Reading a Helical Repeat Surface: Changes to a Minibinder, Design by Design

Let's start with a phenylalanine. It sits near the front of the target, on a helix, with two more phenylalanines just along the chain, and together they make a greasy, aromatic patch. The target is a TPR repeat-containing protein from Verrucomicrobiota; TPR repeats are pairs of helices that often serve as docking surfaces for other proteins.

Target sequence: MAQRGNYDFEIGFFEDLHKRMPKDIRTASILAHLYTETGRIDEGLKIDRKLVRLMPEDPVAHYNLACSLALKERLADAVQALRRAVELGYKDYAWMRKDPDLRWLQEDPKFIEFLQELGIG

The binder is a small helical protein of 66 residues.

Starting binder: SRRRRGLSPLRIAIELVRIYLELLRDNPDDVPDEFRPYAPSIEEYFQERFPDDPDGRDELRRVLDR

The predicted pose of the binder on its target:
Amino acid sequence: MAQRGNYDFEIGFFEDLHKRMPKDIRTASILAHLYTETGRIDEGLKIDRKLVRLMPEDPVAHYNLACSLALKERLADAVQALRRAVELGYKDYAWMRKDPDLRWLQEDPKFIEFLQELGIG
Amino acid sequence: SRRRRGLSPLRIAIELVRIYLELLRDNPDDVPDEFRPYAPSIEEYFQERFPDDPDGRDELRRVLDR
Repeated sequence: MAQRGNYDFEIGFFEDLHKRMPKDIRTASILAHLYTETGRIDEGLKIDRKLVRLMPEDPVAHYNLACSLALKERLADAVQALRRAVELGYKDYAWMRKDPDLRWLQEDPKFIEFLQELGIG
Repeated sequence: SRRRRGLSPLRIAIELVRIYLELLRDNPDDVPDEFRPYAPSIEEYFQERFPDDPDGRDELRRVLDR
């Protein structure tokens, strides 16, 4: 298995590809994931915003933006992005309650209220 | 399902290998510098990154054969 938390080689590969193909969704998505996994949250957030611009109707793009916002403790913005993801068809509500990237939201009153609006206790 | 990242280290490496092979076929001058030491052997890259994962090597072979 690759060493956990050491993605320097893979990051270099996908950074080079993203520079050459800045609108390629597969490359951008993997690179944003790698930035988040290695603690480079601001860099991941920047790409997640770009992915929403490239795919404004994709519920997963908005969900991933919410995760990056929550990791930066921008909780109100994160709930707003989750609301958008659900409006666009995001359905995995059980994962919303378990996702470690959303850990700072789990006790937030606005997030709890949002879940109640969805019928989730 | 629609999890944010759903990517394991193995899946990232397989995607990297897949994209590398696409570049060699279609645009070899675009191969990133970090990958050039492995240009002759993708299996060598995978073995260096996952030396104790025979199931991962078998998964890679299935991906390459499709």

That phenylalanine is the target's F9, and its partners are F13 and F14. Around them lie charged residues: E10 and D16, which are acidic, and R20 and R26, which are basic. Further along are the target's H33, D48, N64 and W95. In the starting model, the binder's first helix lays L16 and I19 on the phenylalanines, its F35 and Y38 reach F9 from a loop, and its arginine-rich front end runs toward D48 and W95. Keep in mind that every structure here is a model, and whether a change helps or hurts binding is a computed forecast that no experiment has checked.

In each design, look at the change and the old contacts, make your guess, then read on. The reference is always the best design so far.

1. We begin in the front loop of the binder, with R4→L. In the starting design, R4 makes a salt bridge with the target's D48 and rests against N64. The R4→L change seems to do nothing to predicted binding, so the starting design stays the reference. In the new model, L4 has no lasting contact with the target. The neighboring R5 loses its contact with T36 and its salt bridge with D48, and L7 loses its backbone hydrogen bond to H33. Leucine has no charge to offer D48, yet the forecast holds, which suggests that this salt bridge counts for little here.

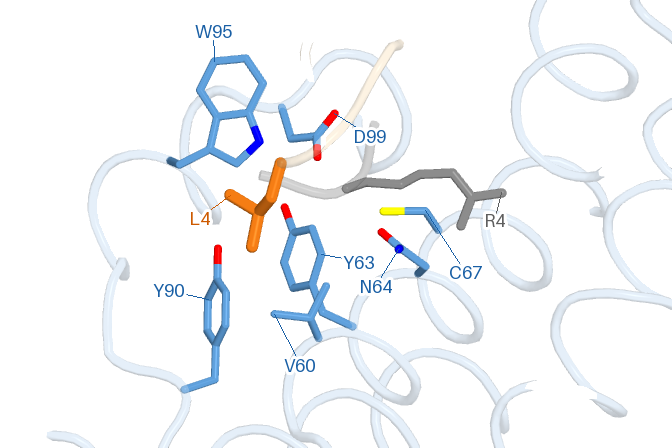
The R4→L change in close-up, with the old side chain in gray, the new one in orange and target residues in blue, among them N64 and W95. Throughout, dashed lines are the polar contacts of just the one model drawn; the text goes by what most predictions agree on, which may be fewer bonds.

2. Next is Y38→W, in the loop before the binder's second helix. The old tyrosine lies against the target's F9. With Y38→W, the binder is predicted to hold the target more firmly than the reference, so this design becomes the new reference. W38 still lies against F9, though the whole binder shifts a little, and R5 gives up its contacts with T36 and D48. A likely reason is size: tryptophan offers a broader aromatic surface to a phenylalanine.

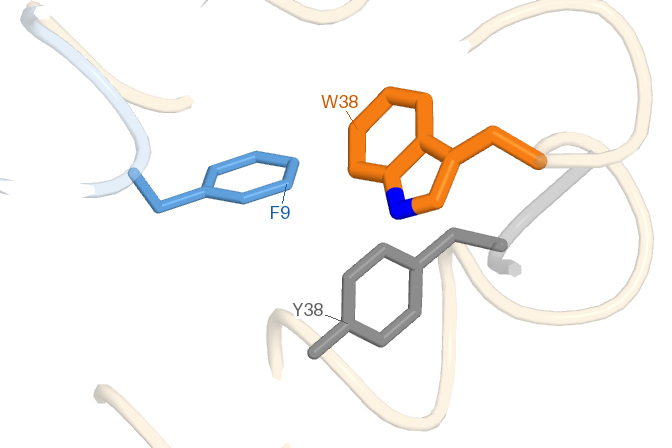
The Y38→W change in close-up, beside the target's F9.

3. Now three changes together: E15→Q/V31→L/E34→D. In the reference, E15, on the first helix, lightly touches the target's R26 and I30. V31, in the loop, has no lasting contact. E34, also in the loop, sits near the target's D16, acid facing acid. The E15→Q/V31→L/E34→D variant is predicted to engage the target far more strongly than the reference did, and it becomes the new reference. Q15 keeps the same light touches, L31 now brushes F13 and R20, and D34 no longer sits close to D16. Easing that clash of like charges may be part of the gain, but the three changes arrive together, so none can claim the credit.

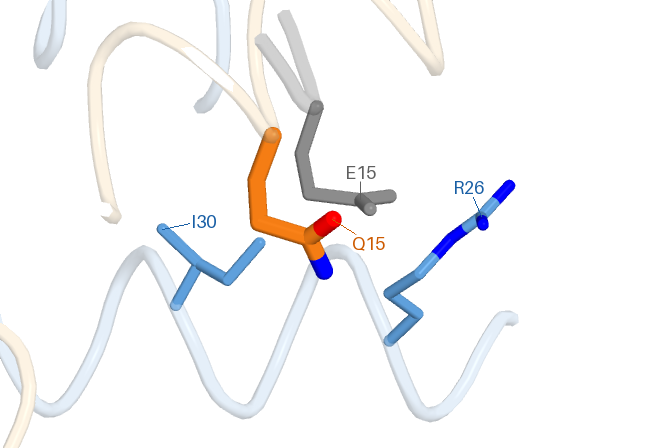
The E15→Q change in close-up, near the target's R26 and I30.

4. Back to the first helix for I12→T. In the reference, I12 nestles among the target's Y7, E10, H33 and L34. Carrying I12→T, the binder is, in relation to the reference, impaired in predicted binding, so the reference stands. T12 keeps Y7, E10 and L34 but loses H33. New contacts appear elsewhere: the binder's D30 meets M21, D33 forms a salt bridge with R20, and R49 reaches N6. They don't make up the difference. Threonine is smaller and more polar than isoleucine, which probably costs greasy contact here.

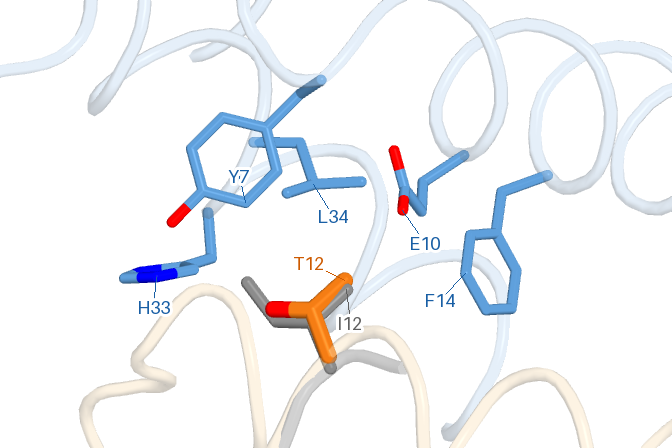
The I12→T change in close-up, with the target's Y7, E10, H33 and L34 among the residues drawn.

5. Two turns further along the same helix comes Y20→L. The reference's Y20 lies against the target's F13. The Y20→L change seems to hurt predicted binding badly, and the reference stays. L20 still touches F13, but the binder's L23 loses its contact with L17. The likely loss is aromatic: leucine is greasy enough, but it has no ring to set beside a phenylalanine.

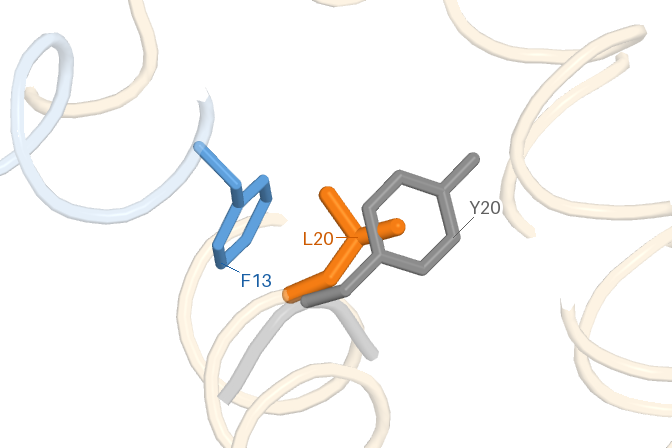
The Y20→L change in close-up, beside the target's F13.

6. V63→A takes us to the binder's third helix. V63 has no lasting contact with the target. With V63→A, the binder is predicted to hold the target far less firmly, so the change is dropped. A63 touches nothing on the target either, and the binder's P32 even picks up a contact with L17. The interface doesn't explain this result. One possibility is that the smaller side chain weakens the binder's own packing, but nothing here tests that.

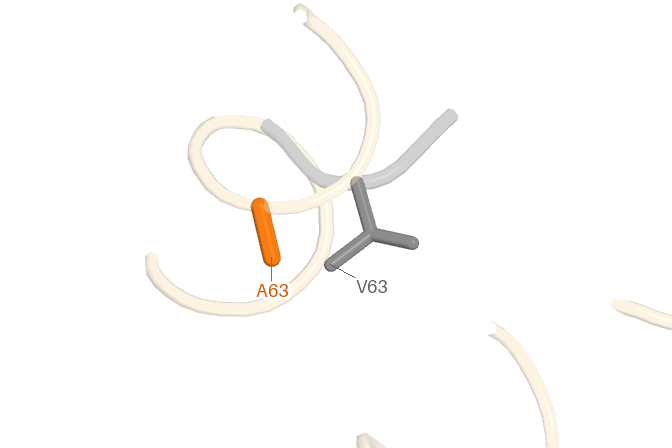
The V63→A change in close-up, with no target residue near enough to be drawn.

7. We return to position 4 with R4→K. In the current reference, R4 touches the target's H33 and N64 and makes a salt bridge with D48. The R4→K variant is predicted to engage the target about as strongly as the reference did, so the reference is kept. K4 lets go of all three residues and only grazes W95. Lysine keeps the positive charge but not the salt bridge. As with leucine at this position, losing that bridge seems to cost little in the prediction.

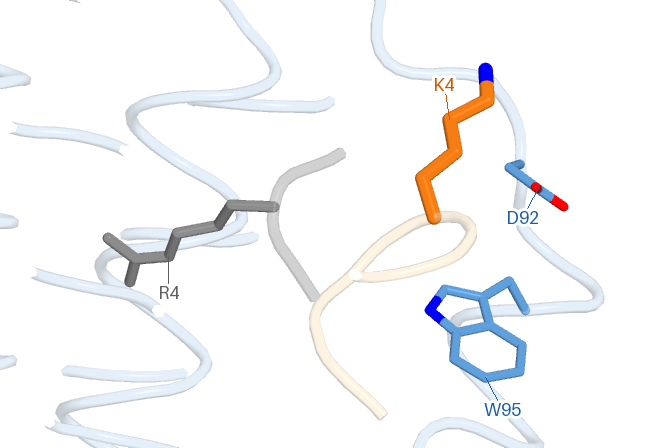
The R4→K change in close-up, with the old binder laid onto the new pose, near the target's D92 and W95.

8. Here is I12→T/S41→A/I42→V. I12 holds the contacts we have seen, with the target's Y7, E10, H33 and L34. S41 and I42, on the binder's second helix, have no lasting contact. Carrying I12→T/S41→A/I42→V, the binder is, in relation to the reference, severely impaired in predicted binding, and it is set aside. The model can't place this binder with any confidence, so its new contacts can't be read. I12→T was already unfavorable alone, and the further drop can't be divided between the other two changes.

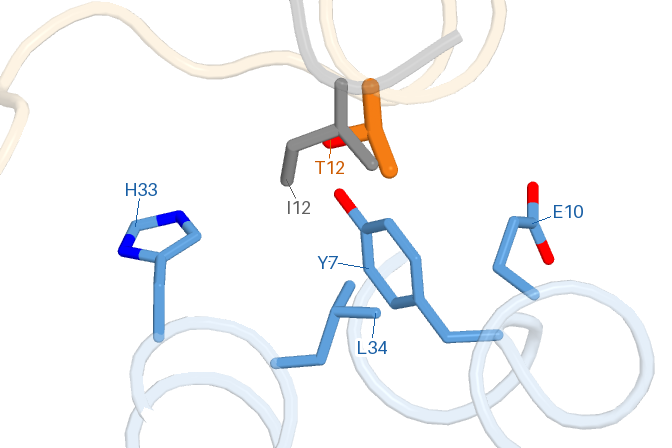
The I12→T change in close-up, near the target's Y7, E10, H33 and L34.

9. Position 20 again, this time Y20→V. The tyrosine rests on the target's F13. The Y20→V change seems to hurt predicted binding a great deal, and the reference stays in place. V20 keeps a contact with F13. The binder's I19 gains L17 and R49 gains a packing contact with E10, while L23 loses L17. Valine, like leucine, is greasy but has no aromatic ring, so the same inference fits both.

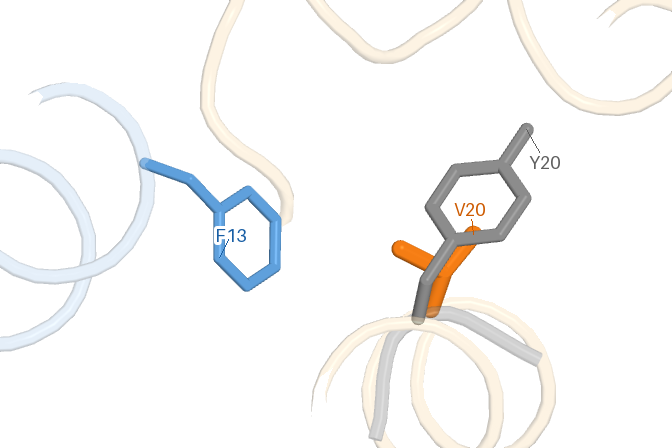
The Y20→V change in close-up, beside the target's F13.

10. In the loop, we try F35→P. The reference's F35 sits against two of the target's phenylalanines, F9 and F13. With F35→P, the binder is predicted to hold the target far less firmly, and the reference is unchanged. P35 has no lasting contact. The binder's D33 gains a salt bridge with R20 and R36 moves onto F9, while Y45 no longer packs against E10. Proline is smaller and not aromatic, so it probably can't replace what the phenylalanine gave.

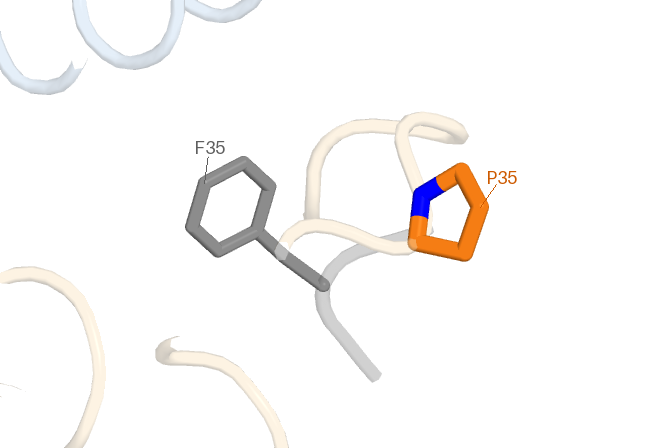
The F35→P change in close-up, with the old binder laid onto the new pose and no target residue near enough to be drawn.

11. Y20→L returns with company: Y20→L/F46→A/F50→L. Y20 touches the target's F13; F46, on the second helix, and F50, in the loop after it, have no lasting contact. The Y20→L/F46→A/F50→L variant is predicted to engage the target far less strongly than the reference did, so it isn't carried forward. L20 stays on F13, and positions 46 and 50 still touch nothing. At the front end, the binder's R3 gains W95, the R4 side chain gains a hydrogen bond to the backbone of N64, and L7 gains I30. Against that, I19 loses F14, L23 loses L17 and F35 loses F9. Y20→L alone was already strongly unfavorable, so the other two changes can't be judged.

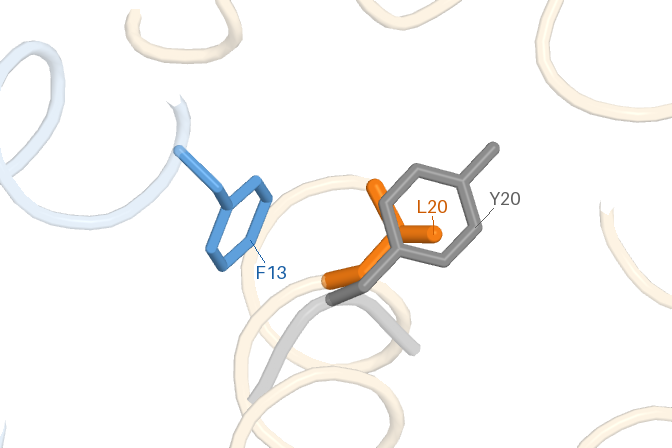
The Y20→L change in close-up, beside the target's F13.

12. L16→Q goes to the middle of the patch. L16, on the first helix, touches the target's F9, E10, F13 and F14. Carrying L16→Q, the binder is, in relation to the reference, severely impaired in predicted binding, and the leucine stays. The model finds no placement it can trust, so there are no new contacts to discuss. The likely trouble is polarity: glutamine brings an amide to a spot lined with phenylalanines.

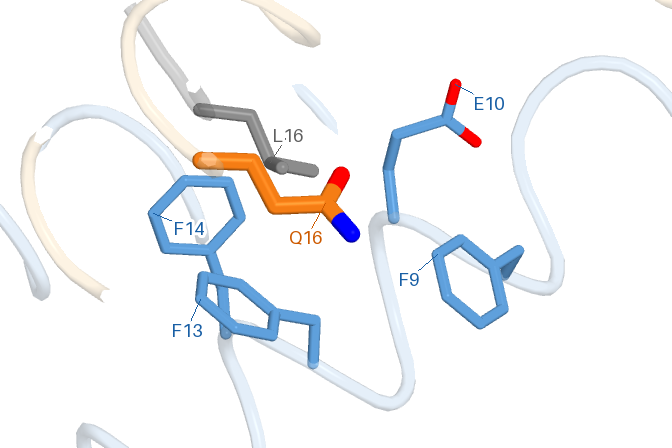
The L16→Q change in close-up, near the target's F9, E10, F13 and F14.

13. G6→N/R18→A/S41→A changes three places at once, in the front loop, the first helix and the second helix. None of the old residues has a lasting contact with the target. The G6→N/R18→A/S41→A change seems to hurt predicted binding strongly, and the reference holds. The binder shifts in the model. A41 now touches F9, while F35 leaves F9 for D16 and L17. P32 trades D16 for R20, and L7 loses its backbone hydrogen bond to H33. Moving the aromatic F35 off F9 may contribute, but no single change can be blamed.

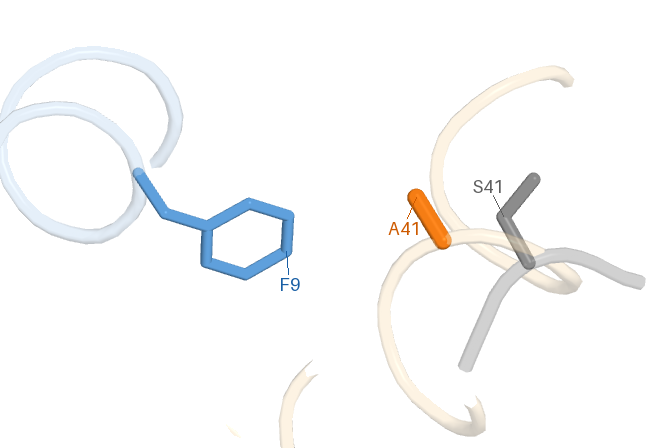
The S41→A change in close-up, with the old binder laid onto the new pose, near the target's F9.

14. Next, R4→N/L7→Y/L16→M. R4 has its salt bridge with the target's D48 and its contacts with H33 and N64. L7 touches H33 and makes a backbone hydrogen bond to it. L16 sits among F9, E10, F13 and F14. With R4→N/L7→Y/L16→M, the binder is predicted to hold the target less firmly, so the reference remains. N4 has no lasting contact. The binder's new tyrosine keeps both links to H33 and adds I30, and M16 keeps every contact the leucine had. The binder's R3 also gains a hydrogen bond to T36, and D33 a salt bridge with R20. These contacts don't account for the decline, and the changes can't be separated.

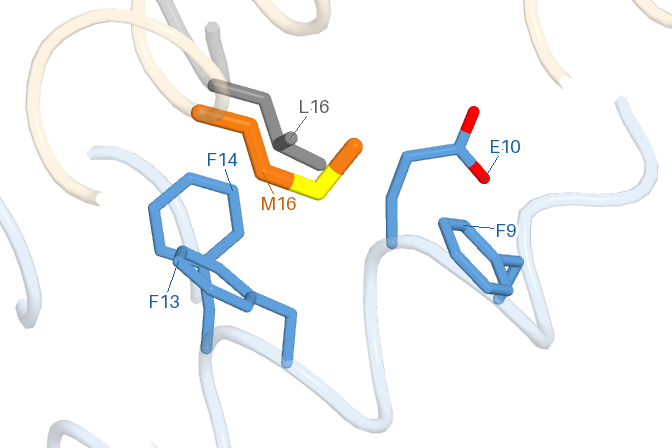
The L16→M change in close-up, near the target's F9, E10, F13 and F14.

15. R3→Y/L16→F/L31→F adds aromatic rings in three places. R3 lightly touches the target's N64, L16 has its usual place on the phenylalanine patch, and L31 brushes F13 and R20. The R3→Y/L16→F/L31→F variant is predicted to engage the target far less strongly than the reference did, and it is dropped. Again the model offers no reliable placement. Phenylalanine is bulkier than leucine and may not fit at position 16, but with three changes at once that is only a suspicion.

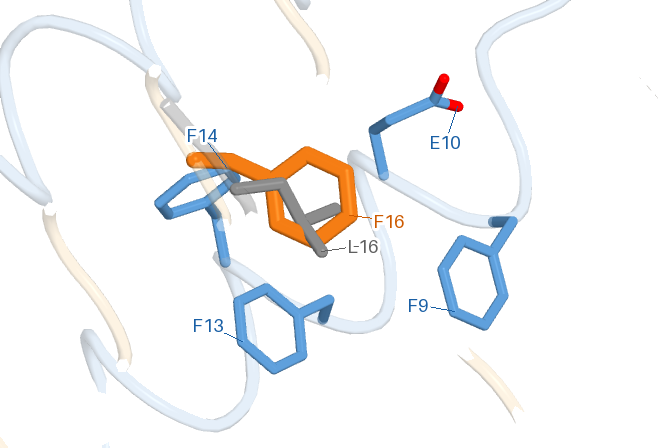
The L16→F change in close-up, near the target's F9, E10, F13 and F14.

16. Now R5→D/D33→W/Y45→W. R5 has no lasting contact in the reference, and D33 lightly touches the target's R20. Y45, on the second helix, packs against F9 and E10 and also hydrogen-bonds to E10. Carrying R5→D/D33→W/Y45→W, the binder is, in relation to the reference, severely impaired in predicted binding, and the reference stays. D5 touches nothing. W33 lands on F9, G12 and F13, P32 gains R20, and F35 loses F13. W45 still packs against F9 and E10, but the hydrogen bond is gone. Losing that polar link may matter, though the three changes can't be told apart.

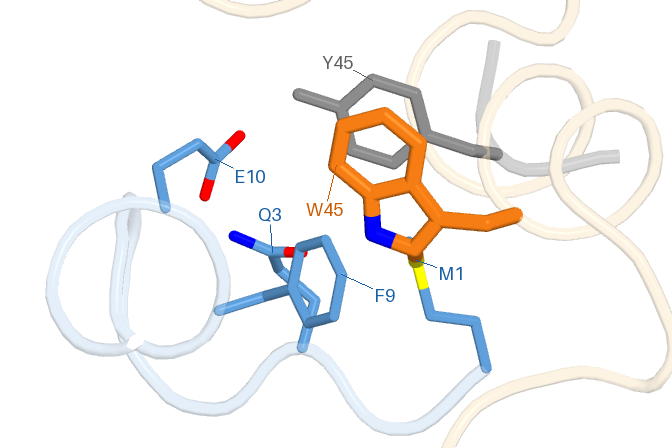
The Y45→W change in close-up, with the target's F9 and E10 among the residues drawn.

17. D30→M sits in the loop after the first helix. D30 lightly touches the target's L17, R20 and M21. The D30→M change seems to do nothing to predicted binding, so the reference is kept. M30 settles more firmly on R20 and M21. Perhaps its added greasy contact is offset by the loss of a negative charge near the basic R20.

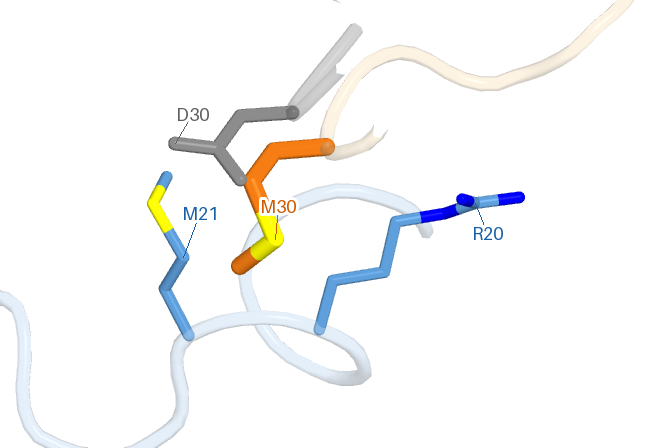
The D30→M change in close-up, near the target's R20 and M21.

18. Finally, R2→W/I19→E/F35→W. R2 lightly touches the target's D92 and W95, I19 packs against F13, F14 and R26, and F35 rests on F9 and F13. With R2→W/I19→E/F35→W, the binder is predicted to hold the target far less firmly, and the reference survives. The model has no dependable placement for it. A charged glutamate is a poor match for F13 and F14, which may explain part of the loss, but the changes weren't tried separately.

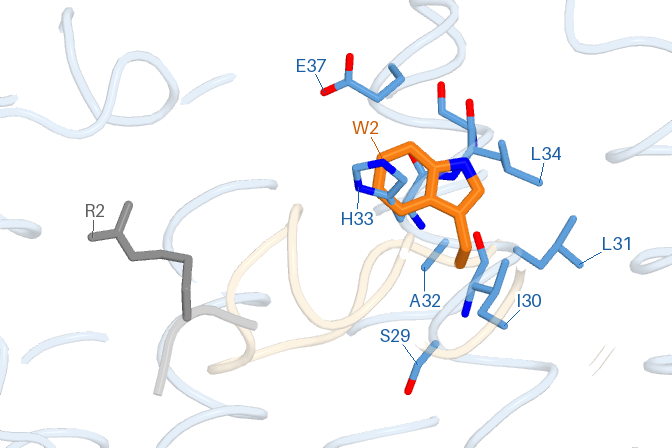
The R2→W change in close-up, with the variant laid onto the earlier design's pose, near target residues including H33, L34 and Y35.

So the best design overall is the one reached in paragraph 3. It carries Y38→W/E15→Q/V31→L/E34→D, and it is predicted to bind far better than the starting design.

Final binder: SRRRRGLSPLRIAIQLVRIYLELLRDNPDDLPDDFRPWAPSIEEYFQERFPDDPDGRDELRRVLDR

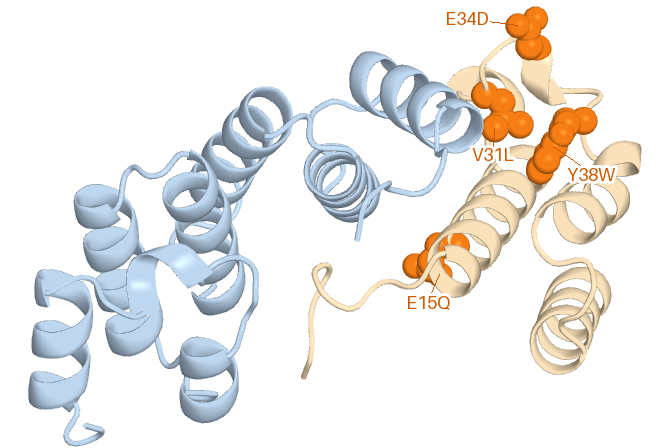
The whole final complex, with the target in pale blue, the binder in pale orange and the side chains that differ from the start as orange spheres.

What does this target want from a binder? Above all, the predictions favor a greasy, aromatic face for F9, F13 and F14. At position 16 they favor leucine: glutamine does very badly alone, and methionine and phenylalanine appear only in combinations that lose. Position 20 wants an aromatic ring, since both leucine and valine fall far short of tyrosine there. Position 35 wants its phenylalanine; proline fails alone, and tryptophan has been tried only within a losing combination. At position 38, tryptophan is favored over tyrosine. At position 12, beside the target's Y7 and L34, isoleucine is favored over threonine.

Charge seems to matter less at the edges. Position 4 tolerates leucine or lysine, even without the salt bridge to D48, and position 30 accepts methionine in place of aspartate. The final model also pairs the binder's E22 with R26 and its R49 with E10, but neither residue was ever changed, so their worth is unknown. Y45, which hydrogen-bonds to E10, looks worth keeping, though its replacement was tested only alongside others.

As for what to avoid, the clearest warning is against polar side chains in the phenylalanine patch. An acidic residue crowding D16 is a reasonable second, with the doubt that its relief came bundled with other changes. And leave V63 alone: it never touches the target, yet trimming it is predicted to be costly.